# Fitting a nanobody to the glutamates and aromatic rings of CutA

A surface that mixes charged groups, aromatic rings and exposed backbone poses a chemical problem: a binder must cover the nonpolar parts without leaving buried polar groups short of partners. A nanobody (VHH) faced such a site on the divalent-cation tolerance protein CutA from Shewanella. Every structure and binding effect described here was predicted by computer, not measured.

Target sequence: MQNKLLLVITTLPSKESATELAKELIEKKLAACIQISAPVCSIYLWQDKVCEEQEYQLQIKCTQACYSVLEQTISQRHPYQVPEIIAIAINDGLPEYINWVNEVTST

Starting nanobody: QVQLVESGGGLVQAGGSLRLSCGASGTLSSINELGWYRQASGKQRELVASINKNGYIIYADSVKGRFTISRDNAKNTVYLQMNSLKPEDTAVYYCKAMYAEFKRTEDYWGQGTQVTVSS

The two are predicted to dock like this:
């Protein structure tokens, strides 16, 4: 029975830190594939001020089985105090791709 | 204002050891990462080792097994024990502190301390 796939999103302050985290998650088989975005502009309210920061988004394809360890690994390494780490369930996909994701990640 | 003070640099023969230390001072509430970078003459500054508030450590491949980073969380002080030094380790070593808020970080750098390894 194949695991449910997740898209996990987190953001980092530099491409270098995003790349380093992405490589580690792949090497540890916690994720199958990760896209690193072009720079994005994050707009948010913090301490009653509207803030604007440049960030890089990681789009992480993984399984539900890996999520707990994935989240812990990101949280341990992330430069922010409270990093954005959110998961979206993937309802459908190309079967061969889904099979590959399950094959290359830990259970 | 955050100030970083490095100490422990100097001249040493190949195969020798040195211990660098760096203390951070200032009014910021926390330091999220402390580390060492180095810049050899004519080269770009490169990461040597870093340690974050959770104890996660990164080493450059060129120093793994020879250098050890450690942190005294109470004093916001980082140490770099450098063993089995090689001439290619000759560089100015910079302490770096990274402070974080919600979605931003700020980096502070020390003045640097010279490490020279003679052959």
């Amino acid at each position: 029975m194949q695991n449910k796939l997740l898209l996990v999103i987190t953001t980092l302050p530099s491409k270098e830190s995003a790349t380093e985290l992405a490589k580690e998650l792949i090497e540890k088989k916690l994720a199958a594939c990760i896209q690193i975005s072009a720079p994005v502009c994050s707009i948010y309210l913090w301490q009653d001020k509207v803030c604007e920061e440049q960030e890089y988004q990681l789009q992480i394809k993984c399984t539900q089985a890996c999520y707990s360890v994935l989240e812990q690994t990101i949280s341990q390494r992330h430069p922010y105090q409270v990093p954005e780490i959110i998961a979206i369930a993937i309802n459908d996909g190309l079967p061969e791709y889904i099979n590959w994701v399950n094959e290359v990640t830990s259970t | 204002q955050v100030q970083l003070v490095e100490s422990g640099g100097g001249l040493v023969q190949a195969g020798g050891s040195l211990r660098l230390s760096c203390g951070a001072s200032g009014t910021l509430s926390s330091i999220n990462e402390l580390g060492w970078y180095r810049q050899a003459s004519g080269k770009q500054r490169e990461l040597v080792a870093s340690i974050n508030k959770n104890g996660y450590i990164i080493y450059a491949d060129s120093v793994k097994g020879r250098f050890t980073i450690s942190r005294d969380n109470a004093k916001n002080t980082v140490y770099l024990q450098m063993n089995s030094l090689k001439p290619e380790d000759t560089a100015v070593y910079y302490c770096k502190a990274m402070y974080a808020e919600f979605k931003r970080t700020e980096d502070y750098w020390g003045q640097g301390t010279q490490v020279t390894v003679s052959s």

Residues were numbered sequentially along each chain, not by an antibody scheme. Each mutant was made from, and compared with, the parent sequence, meaning the best design so far.

## Around the target's Pro79–Gln81 loop

The mutation p.Asn52Glu replaced a CDR2 asparagine that hydrogen-bonded to the backbone of target Gln76. The mutant came out behind in the prediction and could not be placed reliably. Glutamate cannot donate a hydrogen bond as an amide does, which may have mattered here.

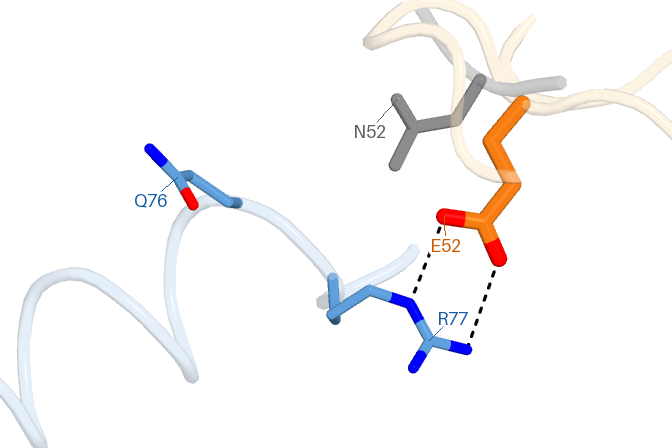
The p.Asn52Glu mutation, with the old side chain in gray, the new one in orange, and target Gln76 and Arg77 in blue. Dashes in these pictures mark polar contacts in a single prediction; the description keeps to bonds found in a majority of the models.

In CDR3, p.Glu101Val changed a residue that only grazed target Trp46, Tyr80 and Gln81. This mutant was inferior by the score, with no dependable binding geometry. Such faint original contacts did not explain the loss.

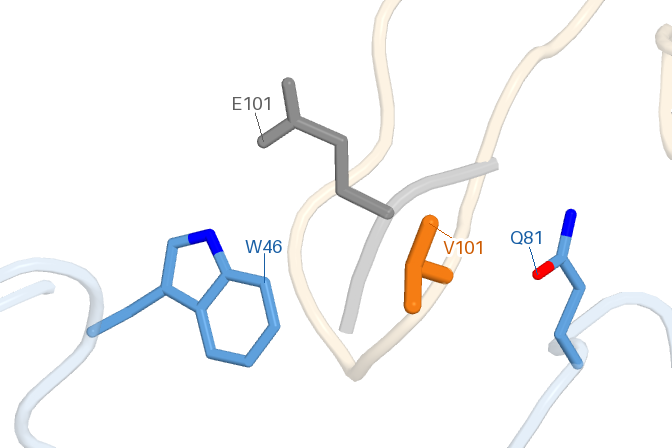
The p.Glu101Val mutation beside target Trp46 and Gln81.

With p.Lys53Phe, a ring replaced a CDR2 lysine that scarcely reached target Tyr80. The mutant came out far ahead in the prediction and became the parent sequence. Phe53 lay against target Pro79, Tyr80 and Gln81, probably offering this loop a broad nonpolar face that lysine lacked. Binder Asn52 gained a hydrogen bond to the backbone of target His78 and binder Glu101 settled against target Trp46, while binder Thr105 left Tyr80.

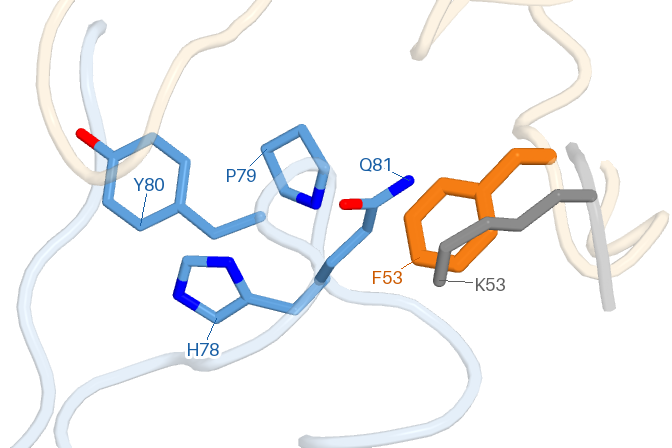
The p.Lys53Phe mutation with target His78, Pro79, Tyr80 and Gln81.

The pair p.Asn32Phe and p.Thr105Phe altered a CDR1 asparagine hydrogen-bonded to the backbone of target Pro79 and a CDR3 threonine resting on target Pro13. By the score, the result was far inferior. No trustworthy complex emerged, perhaps because one or both rings were too bulky.

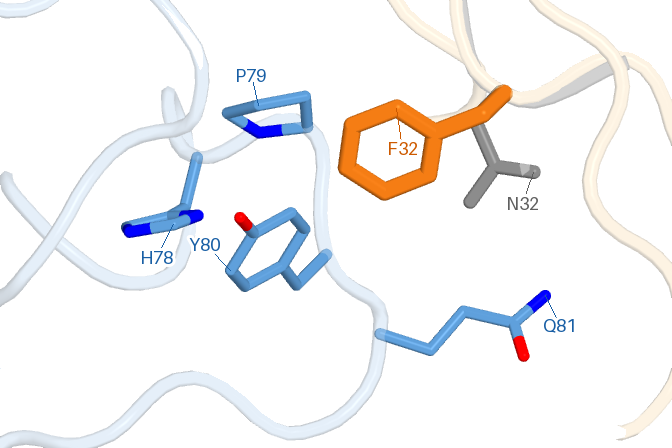
The p.Asn32Phe mutation, overlaid on the parent's pose, near target His78 through Gln81.

## CDR2 and the target's helices

One mutant combined p.Tyr56Asn, p.Ile58Ser, p.Tyr59Phe and p.Ala100Gly. Binder Tyr56 had contacted target Glu24 and Arg77, hydrogen-bonding to the former, and Ile58 had leaned on target Glu20 and Arg77. Tyr59 had no stable partner, and Ala100 brushed target Pro79 and Tyr80. The prediction put this mutant far behind and left its placement uncertain. Smaller residues at 56 and 58 may have uncovered the helices, though no mutation was isolated.

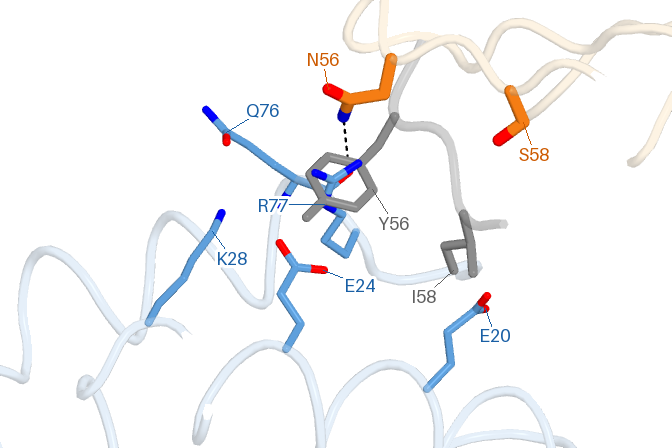
The p.Tyr56Asn and p.Ile58Ser mutations facing target Glu20, Glu24 and Arg77.

Another joined p.Phe53Tyr, p.Tyr56Asn, p.Ile58Met and p.Phe102Asp. It altered the ring on the target loop, both of those helix contacts, and a CDR3 ring seated on target Tyr44 and Trp46. It proved far inferior by the score, without a settled pose. Putting a carboxylate against two aromatic rings was one plausible cause among several.

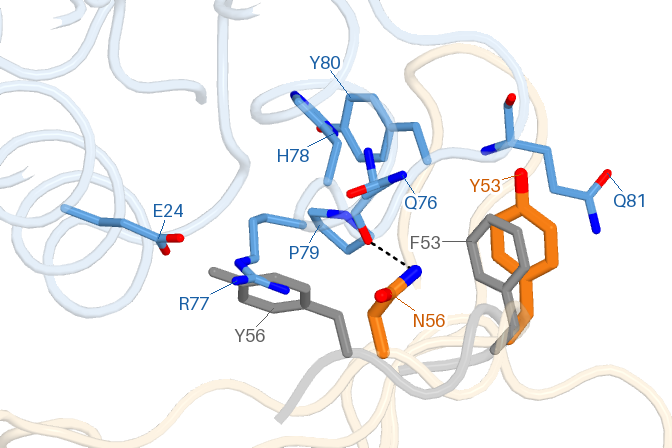
The p.Phe53Tyr and p.Tyr56Asn mutations with target Glu24 and Gln76 through Gln81.

On its own, p.Phe53Ile exchanged the ring covering target Pro79, Tyr80 and Gln81 for a branched side chain. The mutant fell behind in the prediction. Ile53 merely skimmed Gln81, and binder Asn52 lost its bond to target His78. Hydrophobicity apparently was not enough without the ring's reach and flat shape.

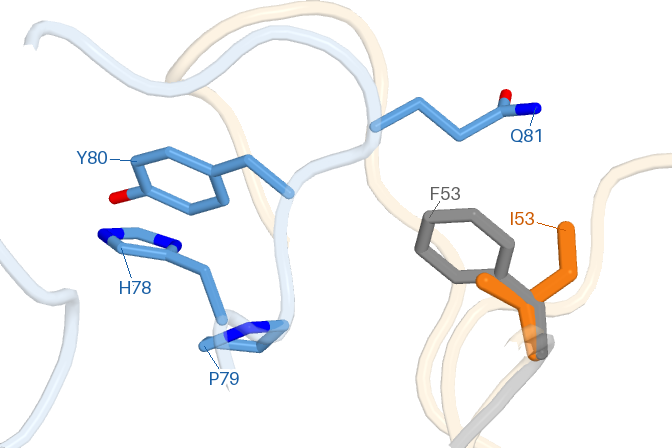
The p.Phe53Ile mutation beside target His78 through Gln81.

## Charged contacts across CDR2 and CDR3

The mutations p.Ile31Phe, p.Ile57Glu, p.Ile58Arg and p.Lys103Arg arrived together. Binder Ile31 and Ile57 had no lasting target contact, while Ile58 touched target Glu20 and Arg77. Binder Lys103 formed salt bridges with target Glu55 and Glu84, hydrogen-bonded to Thr11 and lay against Tyr44 and Tyr80. The mutant was superior by the score, and all four mutations were carried forward.

Arg58 made a salt bridge with target Glu24. Arg103 kept the lysine's partners and showed a backbone hydrogen bond to target Tyr80. Phe31 and Glu57 stayed out of steady contact, and binder Asn52 lost its bond to target His78. Arginine's broad, positive guanidinium group suits carboxylates, so either arginine could have helped, but neither was tested alone.

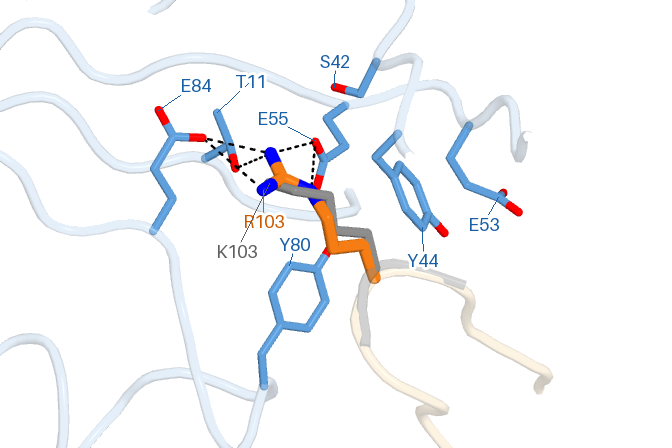
The p.Lys103Arg mutation among target Thr11, Tyr44, Glu55, Tyr80 and Glu84.

Next, p.Tyr56Gly and p.Arg104Asn changed the tyrosine on target Glu24 and Arg77 and the arginine against target Glu53. This pair came out behind in the prediction. Asn104 still met Glu53, but Gly56 hardly reached target Gln76 and Arg77. Binder Arg58 picked up target Ser17, while binder Asn54, Glu101 and Arg103 lost hydrogen bonds. Removing the ring may have loosened the wider interface.

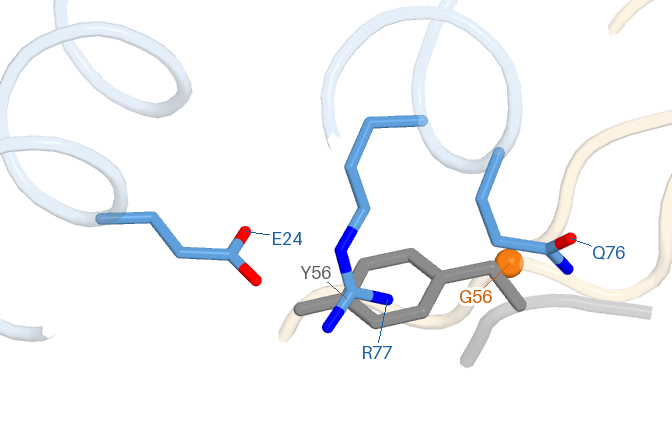
The p.Tyr56Gly mutation with target Glu24, Gln76 and Arg77.

Early in CDR3, p.Met98Leu and p.Tyr99Ser replaced a methionine resting on target Pro79 and a tyrosine with no consistent target contact. The prediction placed the mutant ahead, making it the parent sequence. Leu98 only brushed Pro79, and Ser99 found no steady partner. The gains appeared in CDR2: Tyr56 hydrogen-bonded to target Arg77, while Arg58 bonded to that residue's backbone and pressed against target Glu24. The benefit was presumably indirect, since contacts at the mutated positions did not explain it.

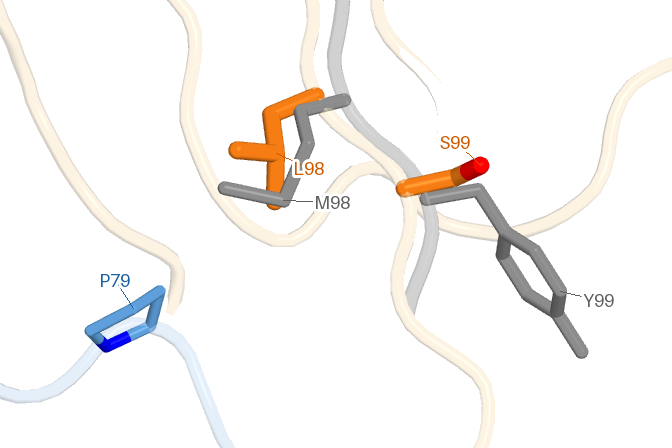
The p.Met98Leu and p.Tyr99Ser mutations near target Pro79.

The set p.Tyr56Ile, p.Ala100Ile, p.Phe102Gln and p.Arg103Lys changed the tyrosine on the helices, the alanine near target Pro79, the ring on target Tyr44 and Trp46, and the arginine bridging target Glu55 and Glu84. It was far inferior by the score. Ile56 met target Gln76 and Arg77 but not Glu24, and Ile100 covered target Pro79 and Tyr80. Gln102 kept Trp46 but traded packing on Tyr44 for a backbone hydrogen bond, and Lys103 lacked target Thr11 and Glu84. Lysine had reached both in earlier designs, so the accompanying mutations probably contributed.

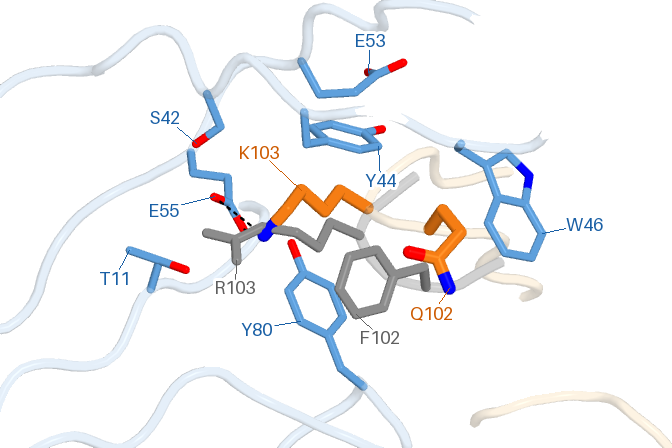
The p.Arg103Lys and p.Phe102Gln mutations with target Tyr44, Trp46, Glu55 and Tyr80.

A further mutant carried p.Asn54Gly, p.Phe102Tyr, p.Arg103Gln and p.Arg104Lys. Binder Asn54 had hydrogen-bonded to the backbone of target Ser75 and Gln76, Phe102 had covered the same aromatic pair, and the arginines had paired with target Glu53, Glu55 and Glu84. It came out far behind in the prediction, with no convincing placement. Losing the positive charge at 103 was a likely, though unisolated, cause.

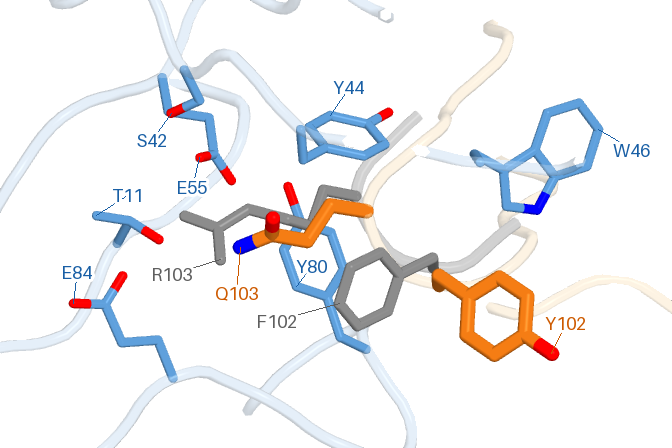
The p.Arg103Gln and p.Phe102Tyr mutations with target Tyr44, Trp46, Glu55 and Glu84.

## The surfaces around target Tyr80, Arg77 and Trp46

The mutation p.Phe53Ile recurred in the updated parent sequence, where the ring lay on target Tyr80 and Gln81. Here it was far inferior by the score. Ile53 again only grazed Gln81, and binder Tyr56 and Arg58 lost some helix contacts. New contacts from binder Arg58 to target Glu20 and binder Thr105 to target Tyr80 did not compensate, suggesting that the ring helped position the rest of CDR2.

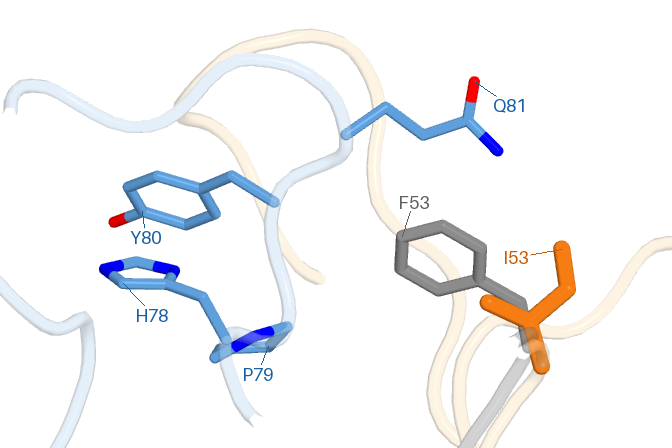
The p.Phe53Ile mutation with target His78, Pro79, Tyr80 and Gln81.

Together, p.Phe53Arg, p.Tyr56Val, p.Arg58Gln and p.Arg104Tyr replaced that ring, both residues holding target Glu24 and Arg77, and the salt-bridge partner of target Glu53. The prediction left this mutant far behind. Arg53 hydrogen-bonded to target Gln81, Val56 rested on target Gln76 and Arg77, Gln58 made only glancing contact, and Tyr104 lay against Glu53. Lost ring packing and salt bridges probably outweighed these replacements.

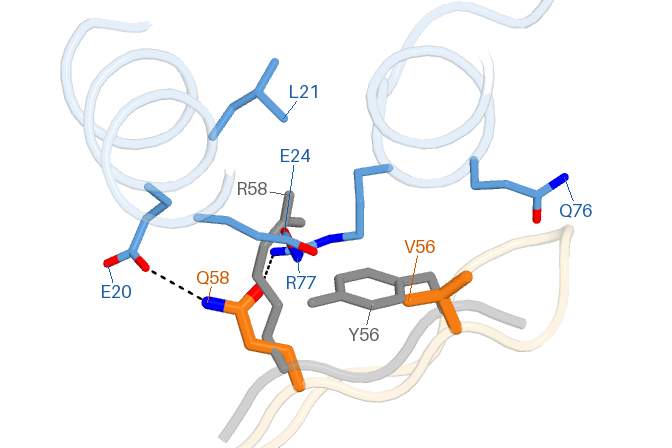
The p.Arg58Gln and p.Tyr56Val mutations facing target Glu20, Glu24, Gln76 and Arg77.

With p.Asn52Tyr, a ring replaced the amide bonded to the backbone of target Gln76. The score marked the mutant as inferior. Tyr52 lay on target Arg77, His78 and Pro79, and contacts appeared elsewhere with target Glu16 and Tyr44. However, binder Asn54 lost its bond to target Ser75, and both Asn54 and Tyr56 lost packing. As with glutamate, a larger residue seemed a poor substitute for the compact amide.

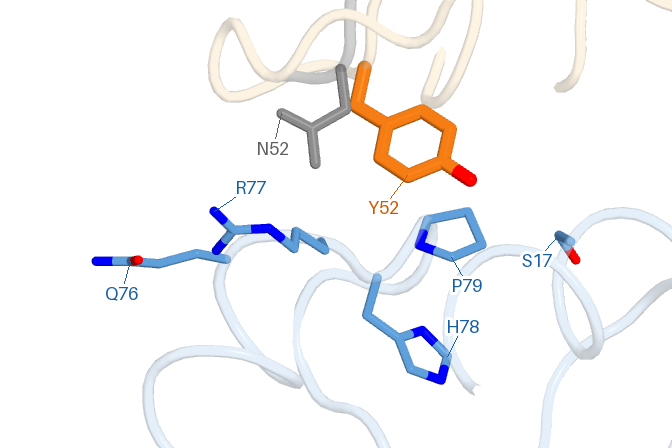
The p.Asn52Tyr mutation beside target Gln76, Arg77, His78 and Pro79.

The mutation p.Glu101His changed a glutamate that by then hydrogen-bonded to target Trp46. The mutant came out behind in the prediction. His101 held no stable contact, and binder Tyr56 and Arg58 lost some helix contacts. A carboxylate may suit the indole NH better, although valine had fallen behind before that bond appeared.

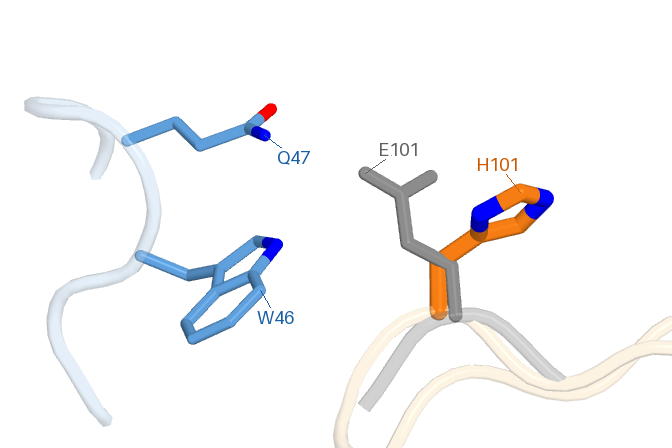
The p.Glu101His mutation near target Trp46 and Gln47.

## The whole interface

The best design carried p.Ile31Phe, p.Lys53Phe, p.Ile57Glu, p.Ile58Arg, p.Met98Leu, p.Tyr99Ser and p.Lys103Arg. It was far superior to the start by the score, with a confidently predicted interface.

Final nanobody: QVQLVESGGGLVQAGGSLRLSCGASGTLSSFNELGWYRQASGKQRELVASINFNGYERYADSVKGRFTISRDNAKNTVYLQMNSLKPEDTAVYYCKALSAEFRRTEDYWGQGTQVTVSS

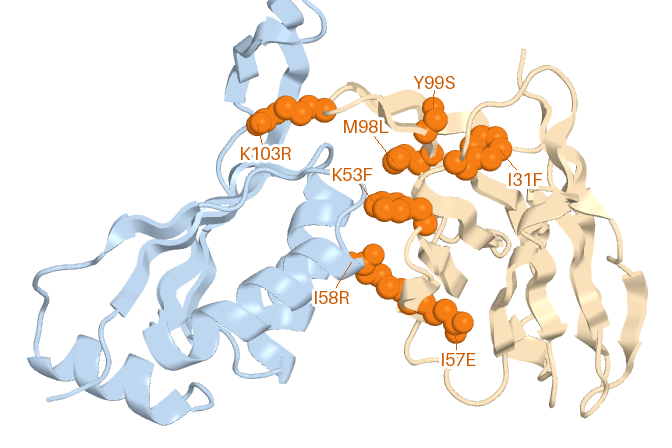
The final complex, with the target in pale blue, the binder in pale orange, and side chains that differ from the start as orange spheres.

The predictions most clearly favored phenylalanine at binder position 53, against target Tyr80 and Gln81. Single mutations also supported a small amide at 52 for the target backbone and glutamate at 101 beside target Trp46. With less certainty, combined mutations pointed to aromatic rings at 56, on the helices, and 102, on target Tyr44 and Trp46. They also pointed to positive side chains facing the target's glutamates: Arg58 for Glu24, Arg103 for Glu55 and Glu84, and Arg104 for Glu53. The predictions disfavored designs that removed those rings, neutralized those charges, or put bulky residues in place of the asparagines bonded to the target's backbone.